# Side-chain replacements in a minibinder against a LysR-type helix-turn-helix protein

The target was an HTH LysR-type domain-containing protein from Bacteroidota, possibly represented here by a single domain. Its binding site spanned a helical face and the neighbouring strands and loops.

Target sequence: MPNKLKEVLKPNLKPEAWLTIRIGTSEGRFLGPGRVELLERIAETGSINKAAQSMKMSYKKAWEMIHDMNEQCKEPLVISKSGGEDGGGTQVTEQGLLLIKEYKKLVEEIQSFAESKLR

Starting minibinder, 87 residues: SDFERIMTLLLGVLGARHETKKQRDIAIKSIREAKRRLEKYKNNSKLLQELYDQSSALAKAIKNEDNKGIKKAKKKVAKTQLKLMDQ

A model of the two together, with the target as the first chain:
């Protein structure tokens, strides 16, 4: 199949693998590009609202995504940060950070495999 | 804001397990903080009063290790949080 792509495409055009990887369970969607990006931006900003705003997403949508992920986990992925002058903000738990890392590693491996099939 | 803080505190409790004393104590502390912040506003709307009362019921269920009560109370808290975010 990949050799047929080169025959059909103009000579100066190279195919690329554009992948969307979602992980689900029997309860539905668990992780995907949007949910992992949300977790990353929460980790960066310390705030669900700021993370949602940066993604042009409503606070309610972000809350729902986090709630849905948390319900599928043994421990929450997002918690209130302690130590607070004003009660702190929001943090991604150690398990949440691990999930981000493992998801990105999986995507990278799949991306590399897919690209190898297009050469 | 106090609203986002309350919602975030309760979100964490909804996703937690309450199998160990440490887990239960952390959850109860978070609920206590959410209620402390809600105290300023609970008389301003029916939904805020409901959230306050439901948070109290959840803390009680956690203290009593009432697993059925915990599940029921979590559903009520989540439903009320969603209604508040629709306003």
């Amino acid at each position: 199949m990949p050799n047929k792509l080169k025959e059909v495409l103009k000579p100066n055009l190279k195919p690329e693998a554009w992948l969307t990887i979602r992980i689900g369970t029997s309860e539905g969607r668990f992780l995907g590009p949007g949910r992992v990006e949300l977790l990353e931006r929460i980790a960066e900003t310390g705030s669900i609202n700021k993370a949602a705003q940066s993604m042009k997403m409503s606070y309610k949508k972000a809350w729902e995504m986090i709630h849905d992920m948390n319900e599928q986990c043994k421990e929450p992925l997002v918690i209130s940060k302690s130590g607070g002058e004003d009660g702190g903000g929001t943090q991604v738990t150690e398990q949440g950070l691990l999930l981000i890392k493992e998801y990105k590693k999986l995507v990278e491996e799949i991306q590399s495999f897919a690209e190898s099939k297009l050469r | 804001s106090d609203f986002e803080r309350i919602m975030t505190l309760l979100l964490g409790v909804l996703g937690a397990r309450h199998e160990t004393k440490k887990q239960r104590d952390i959850a109860i502390k978070s609920i206590r903080e959410a209620k402390r912040r809600l105290e300023k506003y609970k008389n301003n709307s029916k939904l805020l009063q409901e959230l306050y009362d439901q948070s109290s019921a959840l803390a009680k269920a956690i203290k009593n290790e009432d697993n059925k009560g915990i599940k029921k109370a979590k559903k009520k808290v989540a439903k009320t949080q969603l209604k508040l975010m629709d306003q």

All structures and binding effects described here were computed, not measured. Each candidate was made from, and compared with, the best design up to that point, called the parent. Replacements always refer to the binder and were carried forward only where stated.

## Helix 1, its adjoining loop and helix 4

The first candidate combined T to F at position 8, A to V at position 16 and R to K at position 17. Predicted binding was greatly reduced. Binder T8 had rested against target S80, and binder R17 against target K74, but no reliable complex was obtained afterwards. The ring may have been too bulky for position 8, although its effect was not isolated.

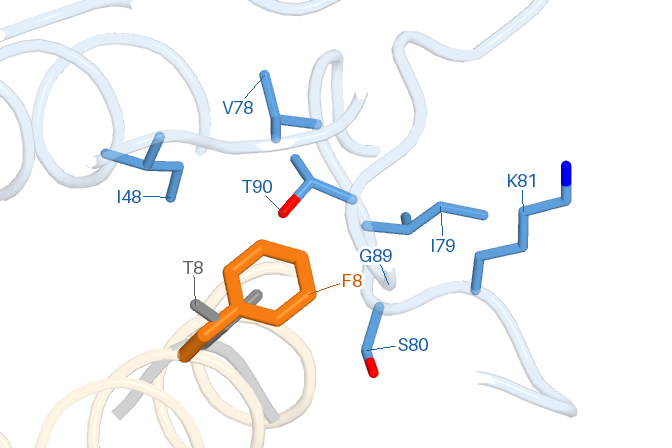
T to F at position 8 near target S80 and T90, with the old side chain gray, the new one orange and target residues blue. Here and below, any dashes link polar atoms that lie close in one sampled model; a bond that most other predictions lack is treated as absent in the text.

G to T at position 12, with A to S at position 16, improved predicted binding. Glycine had only grazed target P76 and V78, whereas threonine lay against target I79 and S80. Position 16 remained marginal, and binder L9 lost its packing against target S80. A side chain reaching the strand was the likelier source of the gain, but the replacements were not separated. Both were carried forward.

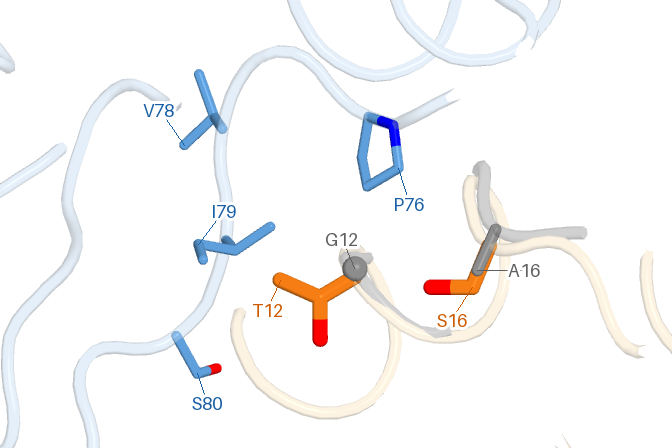
G to T at position 12 and A to S at position 16, with target P76, I79 and S80.

Pairing R to K at position 17 with L to D at position 82 was predicted to impair binding severely. Binder L82 had nestled against target K60, W63 and E64, and the candidate could not be placed confidently. A carboxylate would plausibly be unfavorable beside that indole and glutamate, although the loop replacement may also have contributed.

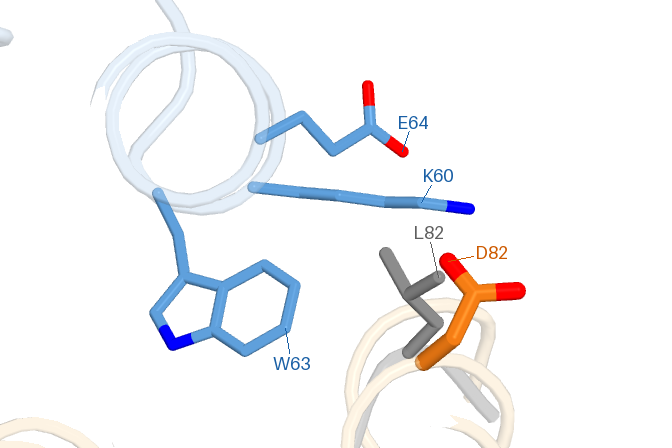
L to D at position 82, with target K60, W63 and E64.

On its own, T to D at position 12 reduced predicted binding. Aspartate kept the contacts with target I79 and S80 and even added a hydrogen bond to the S80 backbone. The cost of partly burying a charge may have outweighed that bond.

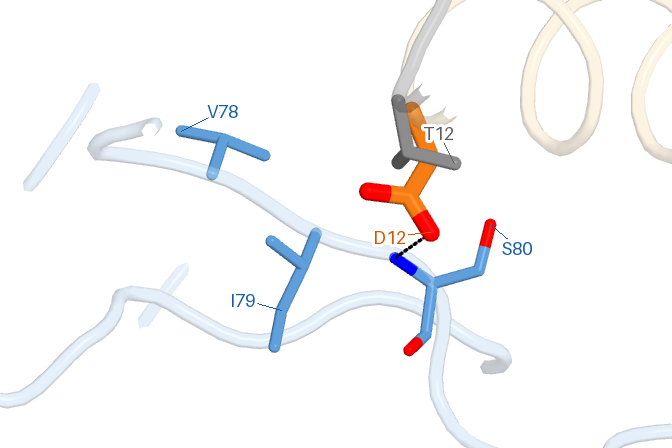
T to D at position 12, with target V78, I79 and S80.

With M to F at position 7 and R to N at position 37, predicted binding was essentially unchanged. Phenylalanine met target Y59 as methionine had, suggesting that either hydrophobic side chain could serve. Position 37, in helix 2, gave up only a glancing contact with target D86.

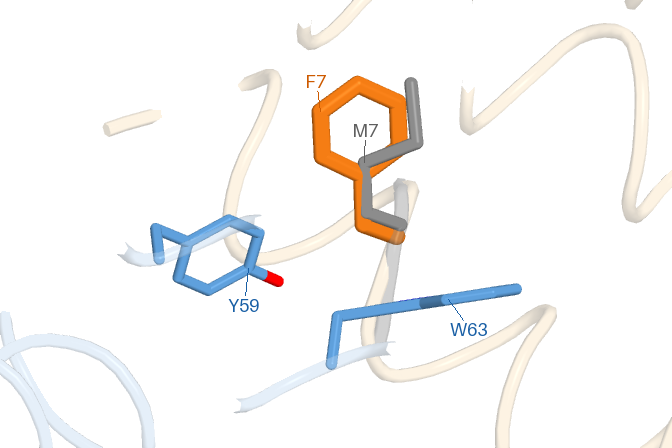
M to F at position 7, with target Y59 and W63.

## The target's helical face and neighbouring strands

A to K at position 78 was predicted to improve binding. Alanine had scarcely reached target W63 and H67, while lysine lay against both, probably using its long aliphatic segment to cover the rings. Elsewhere, binder T8, L9 and T12 gained contacts with target S80, and binder M7 lost its packing against target Y59. This candidate became the parent.

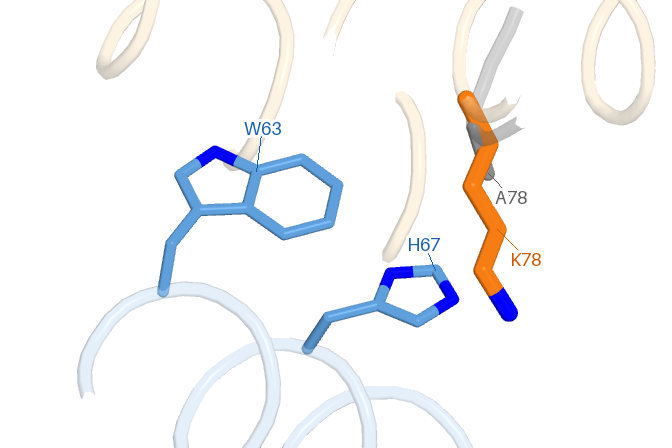
A to K at position 78, with target W63 and H67.

The next candidate carried T to Y at position 8 and D to K at position 86, and its predicted binding was sharply reduced. No dependable bound arrangement emerged. Binder T8 had fitted against target S80 and T90, and binder D86 had formed a salt bridge with target K60. Crowding by tyrosine, repulsion between the lysines, or both could have been responsible.

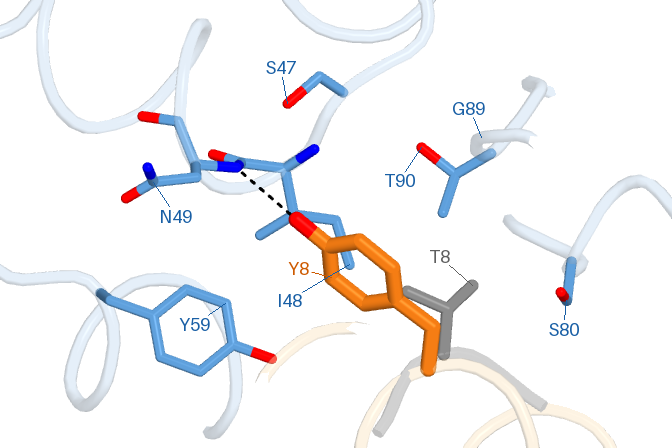
T to Y at position 8, with target I48, S80 and T90.

Q to M at position 81 left predicted binding about the same. Both side chains leaned on target W63, so greater hydrophobicity apparently added little here.

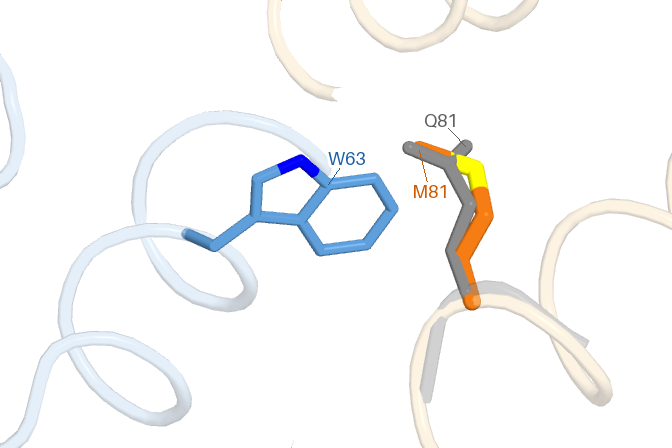
Q to M at position 81, with target W63.

Together, R to E at position 5, T to Q at position 8 and M to L at position 85 reduced predicted binding. Glutamate kept arginine's contacts with target G88 and G89 but lost its hydrogen bonds to S80 and the K81 backbone. Glutamine exchanged packing for hydrogen bonds at target S80 and T90, while leucine preserved the contacts with target Y59, K60 and W63. This pointed tentatively to the helix 1 replacements.

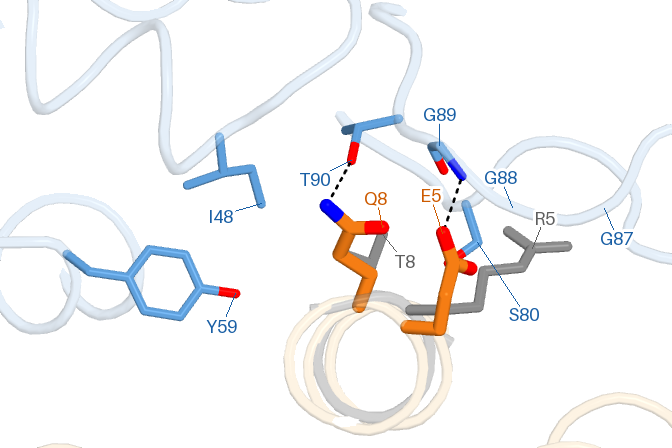
T to Q at position 8 and R to E at position 5, with target S80, G88, G89 and T90.

A candidate bearing R to L at position 5, T to Y at position 12 and G to R at position 15 showed greatly reduced predicted binding. Its placement on the target was uncertain. Leucine could not supply arginine's side-chain hydrogen bonds, and the larger residues may have crowded target I79, N70 and P76, but no single cause was distinguishable.

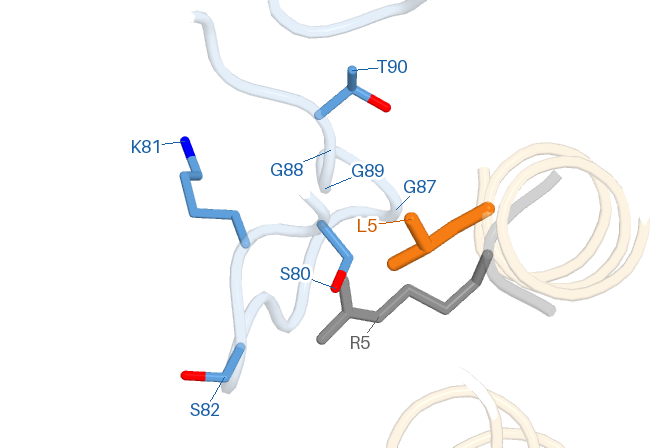
R to L at position 5, with target S80, K81, G88 and G89.

M to E at position 85 was predicted to impair binding severely, even as a lone replacement. Methionine had sat among target Y59, K60 and W63, and glutamate yielded no credible complex. Despite the nearby lysine, this largely aromatic patch appeared to require a nonpolar partner.

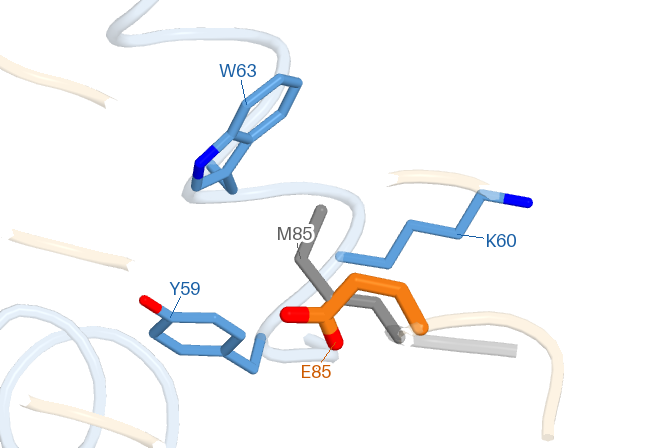
M to E at position 85, with target Y59, K60 and W63.

## Along helix 1 and the helices beside it

After T to W at position 12, predicted binding was little changed. Tryptophan retained contact with target I79 and reached P76, but gave up the hydrogen bond to the target S80 backbone. The binder loop also traded contacts, gaining target P76 and C73 while losing K74. Position 12 evidently had room for a large ring.

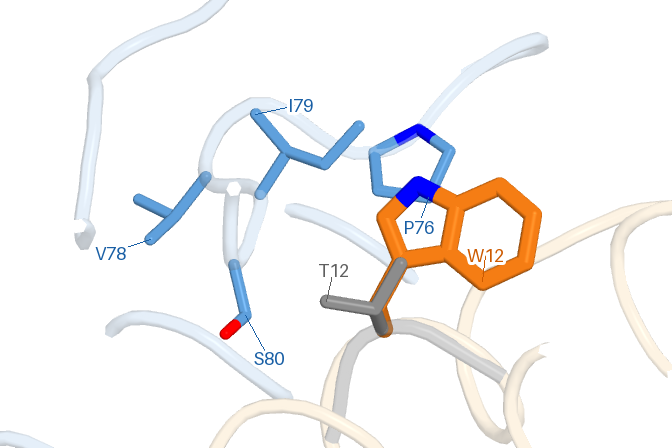
T to W at position 12, with target P76, I79 and S80.

Combining R to L at position 5 with R to Y at position 17 reduced predicted binding. Tyrosine still lay against target K74, but leucine merely brushed target S80. Losing binder R5's hydrogen bonds to target S80, K81 and G89 seemed the likelier explanation.

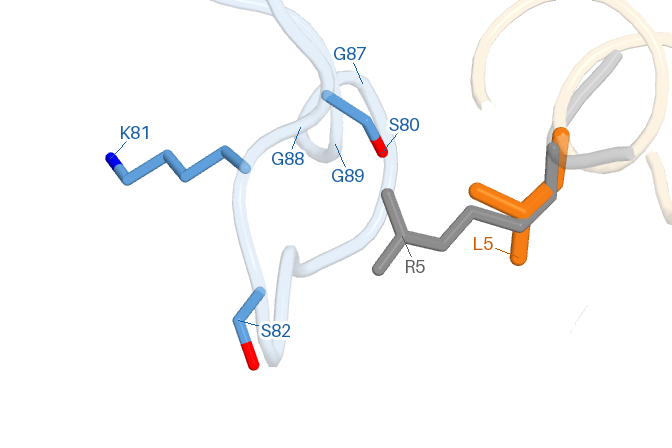
R to L at position 5, beside target S80, K81 and G89.

L to V at position 14 and Q to A at position 81 were jointly predicted to impair binding. Valine kept contact with target W63 but lost H67, and alanine no longer reached W63. The binder shifted, with its T8 and L9 losing their packing against the target strands. The shorter side chains may have supported the original orientation less well.

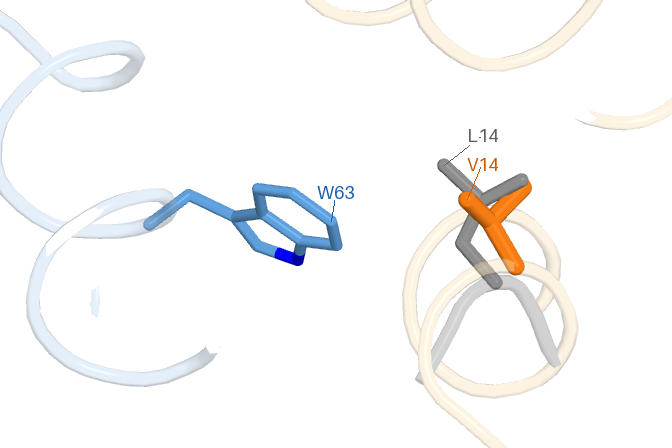
L to V at position 14 near target W63, with the old binder superimposed on the new pose.

R to W at position 5, S to K at position 30 and Q to M at position 81 together improved predicted binding. In place of arginine's hydrogen bonds, tryptophan spread across target S80, K81, G88 and G89, where glycine-rich backbone plausibly suited a flat ring. Position 30, previously without a stable contact, hydrogen-bonded to target S80, and binder M7 gained contacts with target Y59 and W63. Position 81 stayed against target W63. Its replacement had been neutral alone, which implicated the other two without distinguishing them. All three were carried forward.

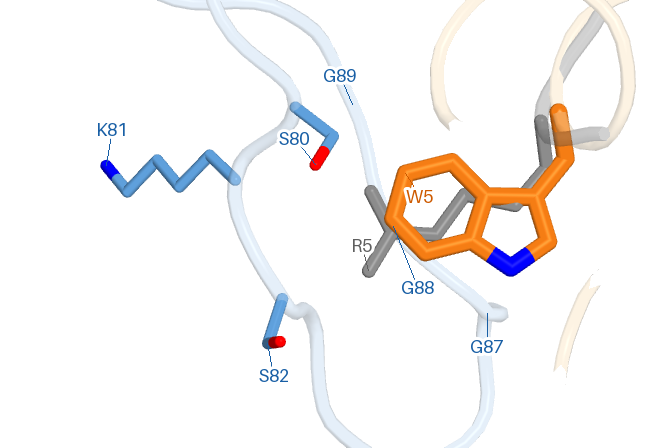
R to W at position 5, with target S80, K81, G88 and G89.

## Around target S80 and W63

K to R at position 30 made no appreciable difference to predicted binding. Arginine kept the hydrogen bond to target S80 and added one to its backbone, suggesting that either long, basic donor sufficed.

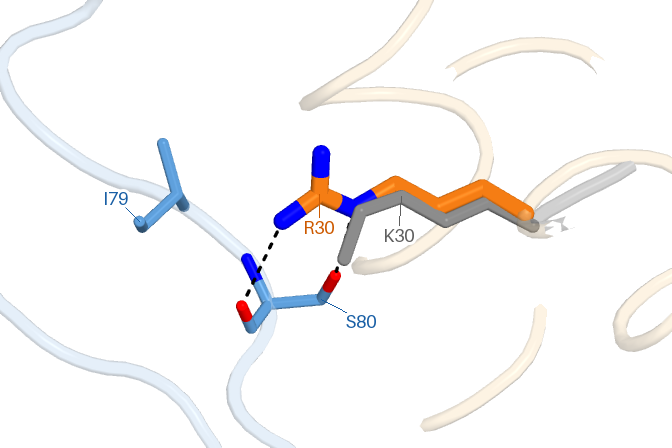
K to R at position 30, with target I79 and S80.

When T to L at position 12 accompanied R to W at position 17, predicted binding was greatly reduced. Leucine contacted target I79 and S80 without threonine's hydrogen bond, and tryptophan remained against target K74. Binder W5 and K30 both lost their contacts with target S80. That disruption may have outweighed a new hydrogen bond between binder K78 and target H67.

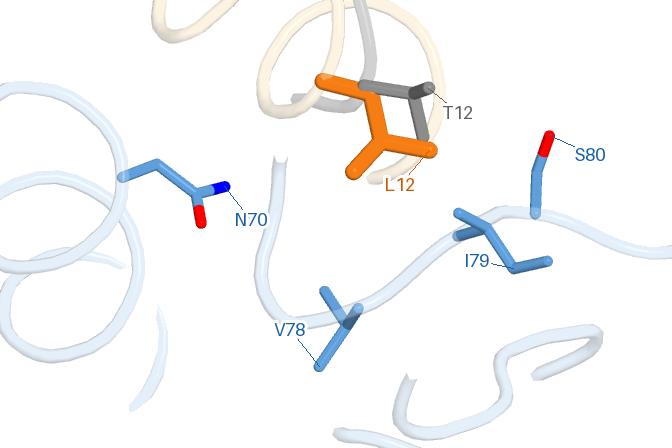
T to L at position 12, with target N70, I79 and S80.

Introducing L to R at position 9 and T to R at position 12 was predicted to impair binding substantially. Position 9, previously marginal, gained hydrogen bonds to target S80 and K81. However, position 12 lost its bond to the target S80 backbone, and binder W5 lost packing against target S80, K81 and G89. The arginines may have displaced more useful contacts than they supplied.

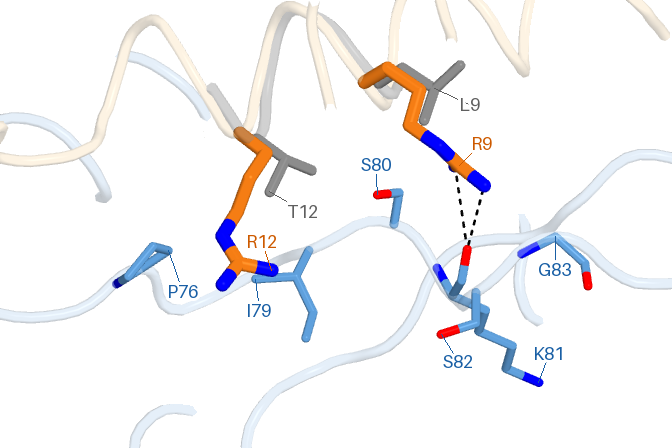
T to R at position 12 and L to R at position 9, with target I79, S80 and K81.

L to I at position 82 left predicted binding effectively unchanged. Leucine had sat against target K60, W63 and E64, whereas isoleucine only skimmed K60 and E64, and binder M7 also lost contacts. The contacts did not explain this tolerance.

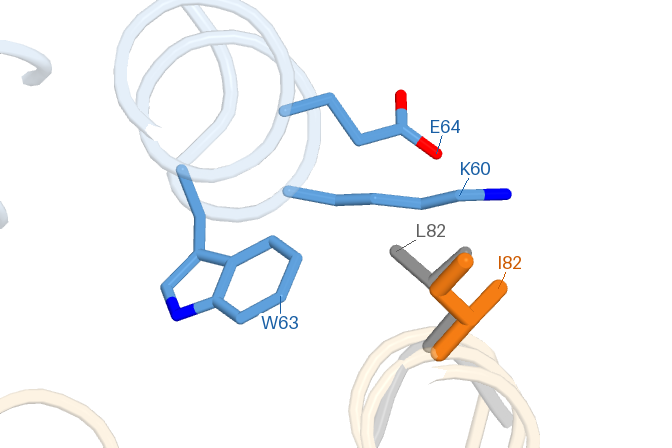
L to I at position 82, with target K60, W63 and E64.

## The whole interface

The best design differed from the start by W5, T12, S16, K30, K78 and M81. Its predicted binding was greatly improved over the starting design, and its interface was modelled with confidence.

Final sequence: SDFEWIMTLLLTVLGSRHETKKQRDIAIKKIREAKRRLEKYKNNSKLLQELYDQSSALAKAIKNEDNKGIKKAKKKVKKTMLKLMDQ

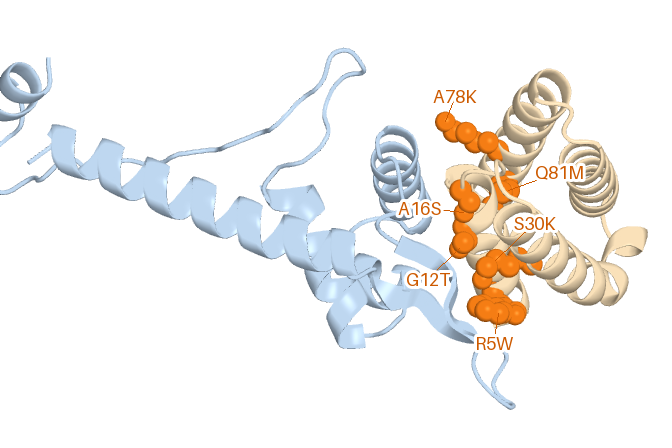
The final complex, with the target pale blue, the binder pale orange and side chains that differ from the start shown as orange spheres.

On the helical face, the predictions favored long aliphatic surfaces around target W63, supplied by binder L11, L14, K78, M81, L82 and M85. Methionine or phenylalanine at position 7 suited target Y59. Polar contacts flanked this patch, with binder E4 hydrogen-bonded to target N49 and binder D86 paired with target K60. Along the target strands, the favored binder combination was a broad aromatic ring at position 5, compact threonines at 8 and 12, and a long hydrogen-bond donor at 30. Position 12 also tolerated tryptophan, and binder R17 remained against target K74.

The clearest features to avoid were acidic residues at binder positions 12 and 85. Evidence from combined replacements also argued, less directly, against aromatics at 8, leucine or glutamate at 5, aspartate at 82, lysine at 86, paired arginines at 9 and 12, and shortening 14 and 81 together. Overall, the predictions favored added contacts that left the existing packing around target W63 and S80 largely intact.